# Side-chain swaps at the interface of a minibinder and a MazG-like protein

The surface covered by the binder ran along a helical stretch of the target, an NTP pyrophosphohydrolase MazG-like domain-containing protein from Streptomycetaceae. It began at a short loop, crossed a nonpolar strip of methionine and leucine side chains, and continued into a region where small residues alternated with glutamates. The binder was a 92-residue miniprotein that met this surface with its N-terminal loop and two helices.

Target sequence: MRDTWETIDRLVEWLDAESGVSPEMARLLRVLKISEEAGEVAEAIHGVTGSNPRKGNSHTWDDVQAELCDVIFTSMVALRTLTPEAEKIFAERLHHVAERSLNR

Starting binder sequence: SGVDDGLDPDKFSPNDMKALINQANKLIDFLQDNDAVGSPVGKAYLELMHEIVKFVHKVAKYLIKKTKGKEREQFKELKEQLKALIKRIESQ

Predicted structure:
């Protein structure tokens, strides 16, 4: 997990250098991007389950997996853009949810 | 939270608002082109976009009061473009 967050740090630094908008706008746009990626997951699911008059479906479960990775990655970028404590906040939130749900 | 003291409206620029307007219109075009406006994901996207654009519209109105000359005229133009974008979102 730490190597993943370190990679996200580098991506956020790169995005900031390539941006063209203020840090304030970057926060808003990077959160908005999550919705776009969620739409790509929905499109992939439609492609797996939809009727295709040709041979089959327009998407595979591998496509769904790729789009889910994009949702995860984009959300991590957004969280890291909002706070230098992204890894800690995510870990604390995950622990909280697990404690409540796993009754531990 | 990751936003310690909220968003500072004095830090927004005309370029910020142009970027938001361009990206939002492009994404609405995408939803329409894929018949996704009425989908659950499309509705959630439009709701978030609506909140962001409404906030930035308020920022534009605020910055008109705080600026003069060319910069003030830019914010006035962008405020009207943001207002039109809000109407476009609401018409979906």
């Amino acid at each position: 997990m730490r190597d993943t967050w370190e990679t996200i740090d580098r991506l956020v630094e790169w995005l900031d250098a390539e941006s063209g908008v203020s840090p304030e706008m970057a926060r808003l746009l990077r959160v908005l991007k999550i919705s776009e990626e969620a739409g790509e997951v929905a499109e992939a699911i439609h492609g797996v389950t939809g009727s295709n008059p040709r041979k089959g479906n327009s998407h595979t479960w591998d496509d769904v997996q790729a789009e889910l990775c994009d949702v995860i990655f984009t959300s991590m970028v957004a969280l890291r853009t909002l706070t230098p404590e992204a890894e800690k906040i995510f870990a604390e939130r995950l622990h909280h949810v697990a404690e409540r749900s796993l009754n531990r | 939270s990751g936003v310690d003291d909220g968003l500072d409206p004095d830090k927004f620029s005309p370029n910020d608002m142009k970027a938001l307007i361009n990206q939002a219109n492009k994404l609405i075009d995408f939803l329409q082109d894929n018949d996704a406006v009425g989908s659950p994901v499309g509705k959630a996207y439009l709701e978030l976009m609506h909140e962001i654009v409404k906030f930035v519209h308020k920022v534009a109105k605020y910055l008109i009061k705080k600026t003069k000359g060319k910069e003030r005229e830019q914010f006035k133009e962008l405020k009207e473009q943001l207002k039109a974008l809000i109407k476009r979102i609401e018409s979906q």

None of these binders was made or assayed, and all structures and effects on binding are predictions. Each variant was built on and compared with the template, meaning the best design up to that point. All swaps were in the binder, and residues of the target are marked as such.

## Helix 1 and the loop after it

A19V + A36L was a better predicted binder than the starting design. In helix 1, A19 had only grazed target V21, whereas the branched valine rested against it. In the loop between the helices, A36 had lacked a steady partner, and leucine reached target G39, where the absence of a side chain leaves room for a neighbor. Binder N34 also gained contact with target E43. Both swaps plausibly filled space at the edges of the interface, although their contributions were not separated. The variant became the template.

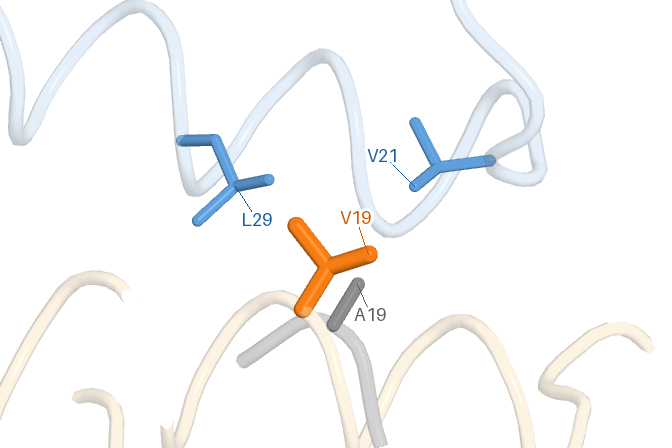
A19V beside target V21 and L29, with the old side chain in gray, the new one in orange and target residues in blue. Dashes in these pictures mark polar contacts in a single prediction; some don't hold up in repeat predictions, and the text doesn't count them.

A24V was predicted to be tolerated, with no clear gain or loss. The alanine, in helix 1, had made no lasting contact with the target, and valine only brushed target L32. The added nonpolar bulk apparently buried too little surface to matter, and the template kept A24.

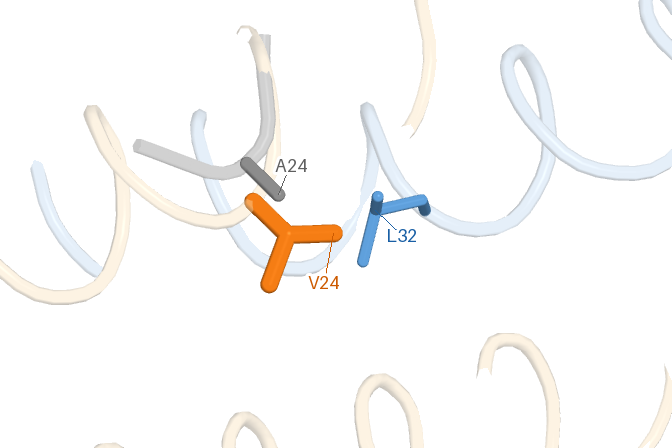
A24V shown with target L32.

L36S + I52F underperformed the template in silico. Loop residue L36 had covered target G39, and I52 in helix 2 had lain against target L28 and L32. The variant could not be placed reliably on the target, so its new contacts were unknown. A small polar serine may have given up the leucine's packing, or a rigid phenyl ring may have fitted poorly between the target leucines. Neither swap was kept.

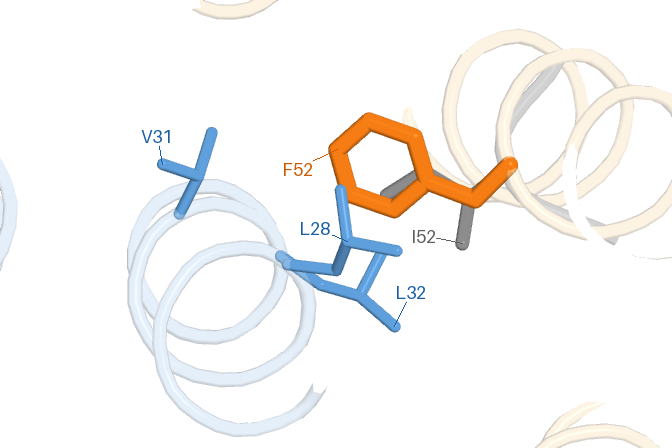
I52F among target L28, V31 and L32.

Q23R made no appreciable difference to predicted binding. The glutamine in helix 1 had made only slight contact with target L29. Arginine formed a salt bridge with target E36, but also brought its positive charge close to that of target K33. The attraction and repulsion may have roughly cancelled, and the template was unchanged.

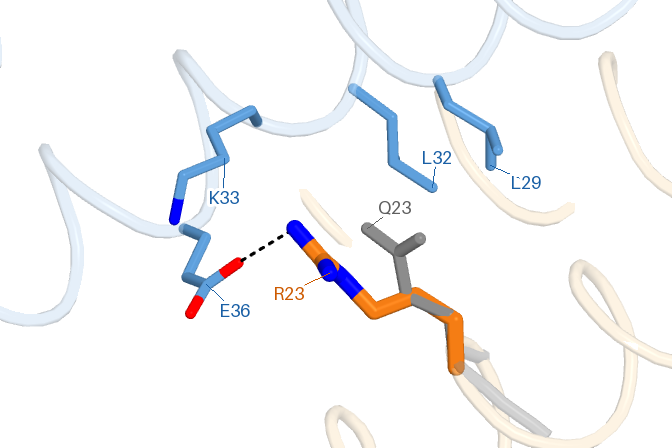
Q23R near target L29, L32, K33 and E36.

## The N-terminal loop

L7F performed about as well as the template in silico. Leucine had nestled against target E24, R27 and L28, and phenylalanine engaged the same residues. This patch, where long charged side chains border a leucine, seemed to accept an aliphatic or an aromatic group equally well. L7 was retained.

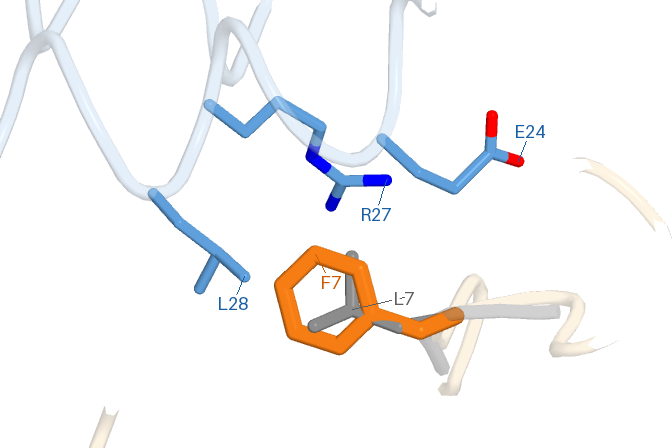
L7F alongside target E24, R27 and L28.

F12N was predicted to be severely damaging. From its place in the loop, the phenylalanine ring had spanned target E24, M25 and L28, at the start of the nonpolar strip. With asparagine, no dependable model of the complex emerged. Because the swap was made alone, the loss could be assigned to position 12, most likely because a short polar amide cannot replace a broad hydrophobic ring. The template kept F12.

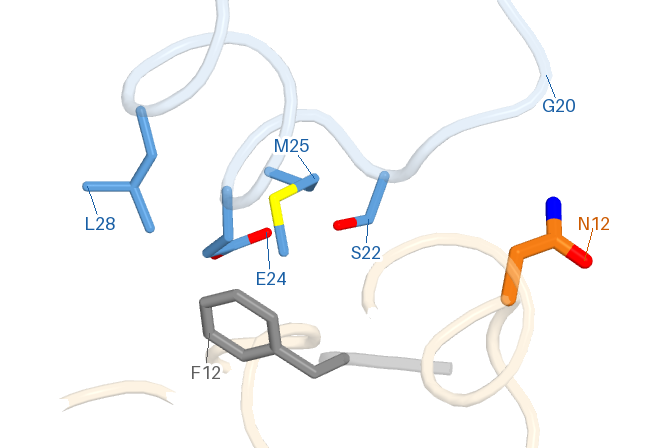
F12N, with the variant laid onto the template's pose, near target G20, S22, E24, M25 and L28.

## The contact faces of both helices

The pair F30H + F55L was expected neither to help nor to hurt. In helix 1, F30 had lain across target G39, E40 and E43. Histidine kept only faint contact with those glutamates, and binder N34 lost its contact with target E43. In helix 2, leucine at position 55 met target L28 as phenylalanine had. The thinner packing around position 30 thus carried no evident cost in this combination, but the variant was not adopted.

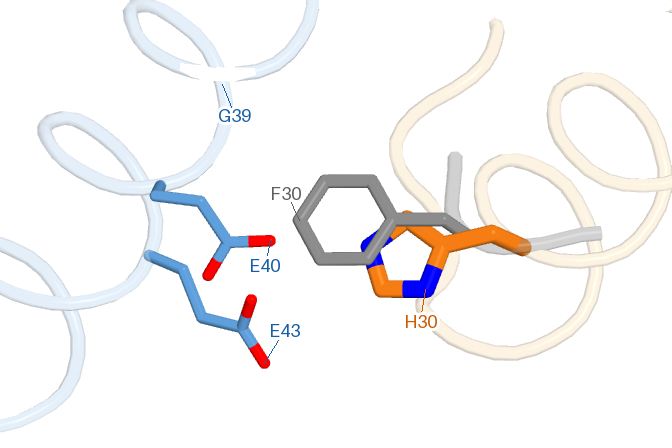
F30H opposite target G39, E40 and E43.

D16N + Y45K was a far poorer predicted binder. D16 in helix 1 had hydrogen-bonded to both the backbone and the side chain of target S22 while touching target M25. Y45 in helix 2 had leaned on target L32, S35 and E36. The variant's position on the target was too uncertain for contacts to be assigned. Asparagine removes a charge and turns a hydrogen-bond acceptor into a donor, which could have disturbed the bonds to the serine, while lysine could have put a charge beside target L32. Either swap might have caused the loss, and both were dropped.

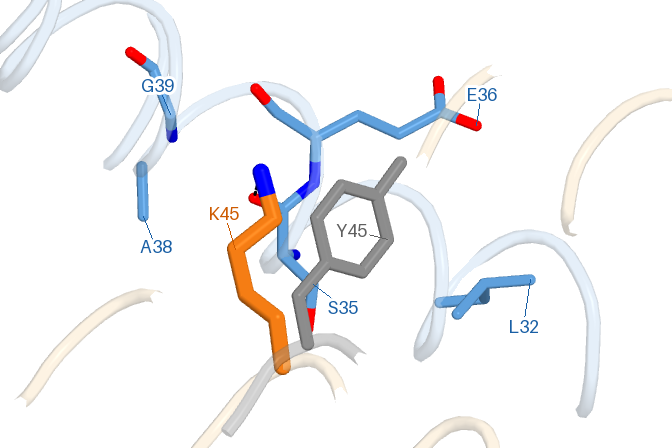
Y45K with target L32, S35, E36, A38 and G39.

## The N-terminal loop and the middle of helix 1

L7R + D8A was expected to hurt binding. In the template, L7 had fitted against target E24, R27 and L28, while its loop neighbor D8 only skimmed target E24. No trustworthy bound arrangement was obtained for the variant. An arginine at position 7 might have been repelled by target R27 and been a poor partner for target L28, which would agree with the earlier tolerance of phenylalanine. A contribution from D8A could not be excluded, and the template stayed as it was.

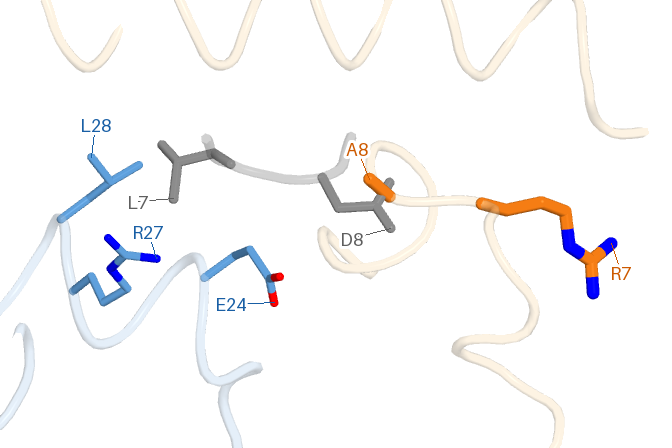
L7R + D8A, with the variant superimposed on the template's pose, beside target E24, R27 and L28.

D4T + Q23R outperformed the template in silico. D4 in the loop had held no steady contact, whereas threonine lightly touched target L28, and neighboring binder V3 came to rest on target V31. R23 lay loosely near target L29, K33 and E36, where glutamine had grazed only the leucine. Since Q23R alone had been neutral on the same template, the gain pointed to D4T, acting either by itself or together with the arginine. Removing the charge at position 4 may have let the loop settle onto the nonpolar strip. Both swaps were carried forward.

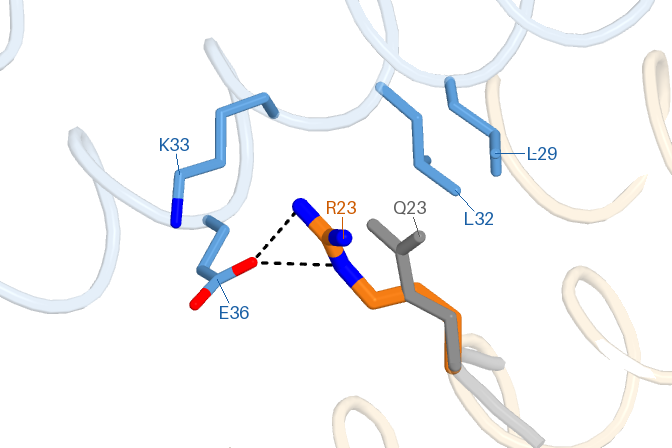
Q23R, as part of D4T + Q23R, shown with target L29, L32, K33 and E36.

## Helix 2 and the loops at either end of the site

In silico, I52K underperformed the new template by a wide margin. Isoleucine had sat against target L28 and L32, in the middle of the nonpolar strip, and the lysine variant yielded no reliable complex. The probable cause was the cost of burying a charged amino group between leucines, which offer nothing to replace its surrounding water. The swap was discarded.

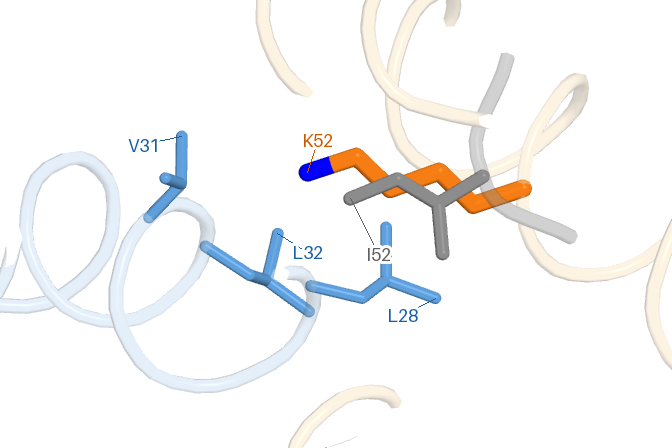
I52K facing target L28, V31 and L32.

I52M, at the same position, was predicted to be tolerated. Methionine preserved the contacts with target L28 and L32 and extended to target V31. Elsewhere in helix 2, binder L48 lost contact with target V31 and binder V56 with target M25. A flexible nonpolar chain therefore seemed to redistribute the packing without improving it, and I52 remained in the template.

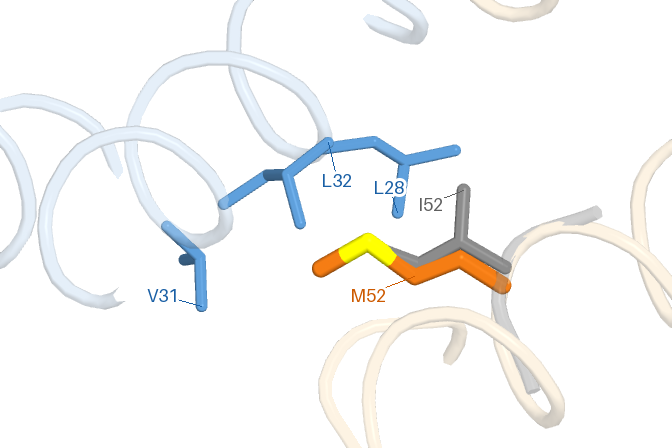
I52M next to target L28, V31 and L32.

D35H + F55Y was a comparable predicted binder to the template. D35, in the loop between the helices, had formed a salt bridge with target R54, and histidine replaced this with glancing contacts to target N52, P53 and R54. At position 55, tyrosine touched target L28 lightly, as phenylalanine did in this template. Binder Y45 also gained hydrogen bonds to the backbone of target A38 and G39. These may have offset the lost salt bridge, or the bridge may have contributed little. Neither swap was taken up.

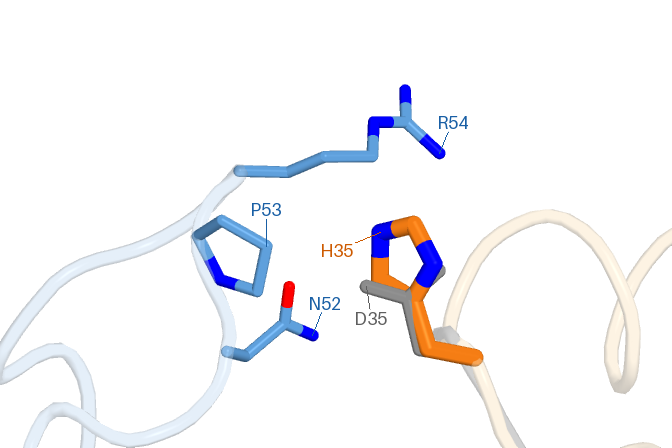
D35H near target N52, P53 and R54.

D8A + F55D was predicted to be damaging. Alanine at position 8 kept the same marginal contact with target E24 as aspartate. At position 55, aspartate lost the phenylalanine's light contact with target L28, and binder V3 came away from target V31. Leucine and tyrosine at position 55 had both appeared in tolerated variants, so a carboxylate beside the nonpolar strip was a plausible cause. However, D8A was never examined alone, and both variants containing it had fared worse. The template was retained.

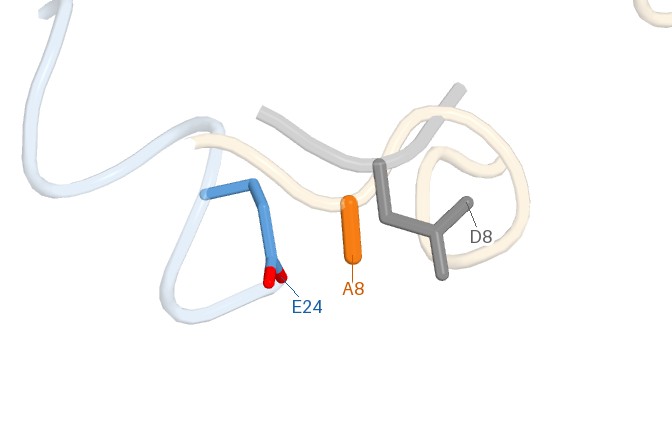
D8A shown with target E24.

F12M + M49E gave a poorer predicted binder. Where F12 had covered target E24, M25 and L28, methionine held only the glutamate. Position 49 in helix 2 stayed at the fringe of target L32 but now carried a negative charge, and binder L36 lost its contact with target G39. The reduced coverage at position 12 agreed with the result for F12N, although the new charge near a leucine could also have contributed. The pair was set aside.

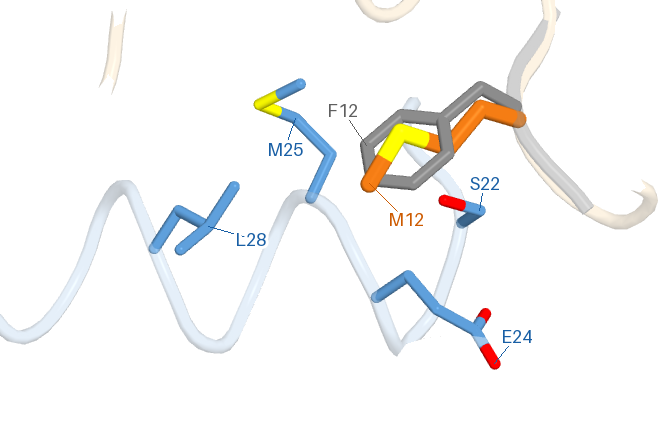
F12M beside target S22, E24, M25 and L28.

Y45A was predicted to be strongly advantageous. The tyrosine in helix 2 had pressed against target S35 and E36, whereas alanine only just reached the serine. Meanwhile, binder R23 gained a hydrogen bond to the backbone of target L29. The contacts at position 45 did not themselves explain so large a gain. One interpretation is that the bulky ring had crowded this region, and that its removal let R23 and the helices sit more favorably. Lysine, tried here together with D16N, is long and charged and need not have offered the same relief. Y45A was incorporated into the template.

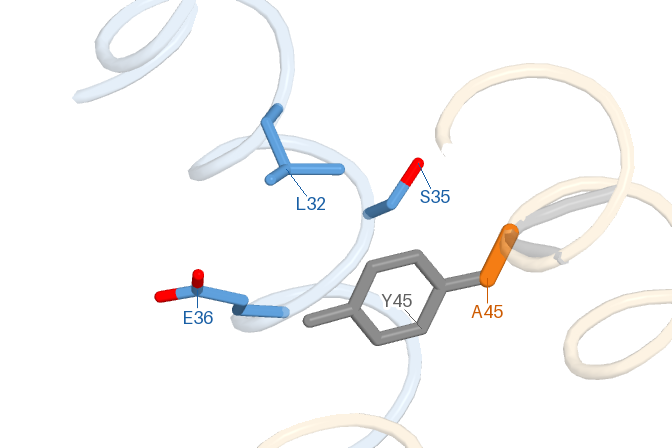
Y45A opposite target L32, S35 and E36.

## The interface as a whole

The best design overall carried D4T + A19V + Q23R + A36L + Y45A. It was a far better predicted binder than the starting design, and its interface was modelled with confidence.

Final binder sequence: SGVTDGLDPDKFSPNDMKVLINRANKLIDFLQDNDLVGSPVGKAALELMHEIVKFVHKVAKYLIKKTKGKEREQFKELKEQLKALIKRIESQ

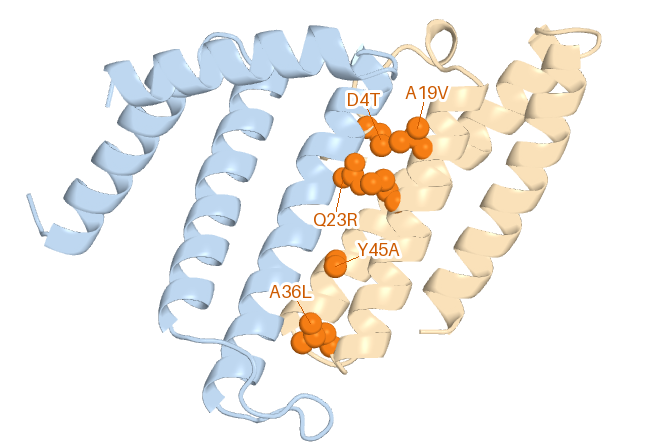
The whole final complex, with the target in pale blue, the binder in pale orange and the side chains that differ from the start as orange spheres.

Above all, the predictions favored hydrophobic cover over target M25, L28, V31 and L32. This meant phenylalanine at binder position 12, isoleucine or methionine at 52, and leucine or phenylalanine at 7, with a large uncharged residue at 55. Binder V3, L20, L27, L48 and V56 completed this surface in the final model but were never varied.

Polar contacts bordered the strip. Binder D16 hydrogen-bonded to target S22, R23 paired with target E36, and D35 paired with target R54, although none was shown to be essential by itself. Around these contacts, the predictions favored valine at 19 together with leucine at 36, threonine at 4 together with arginine at 23, and a small alanine in place of tyrosine at 45. Positions 24, 30 and 35 appeared permissive toward the swaps tried.

The clearest things to avoid were a small polar residue at position 12 and a buried charge at 52. Variants with paired swaps also suggested caution with charges at 7, 45, 49 and 55, with replacing D16, and with combining serine at 36 and phenylalanine at 52. The predictions thus favored a binder that covers the target's nonpolar strip with nonpolar side chains, keeps its charges at the margins, and stays small opposite target S35.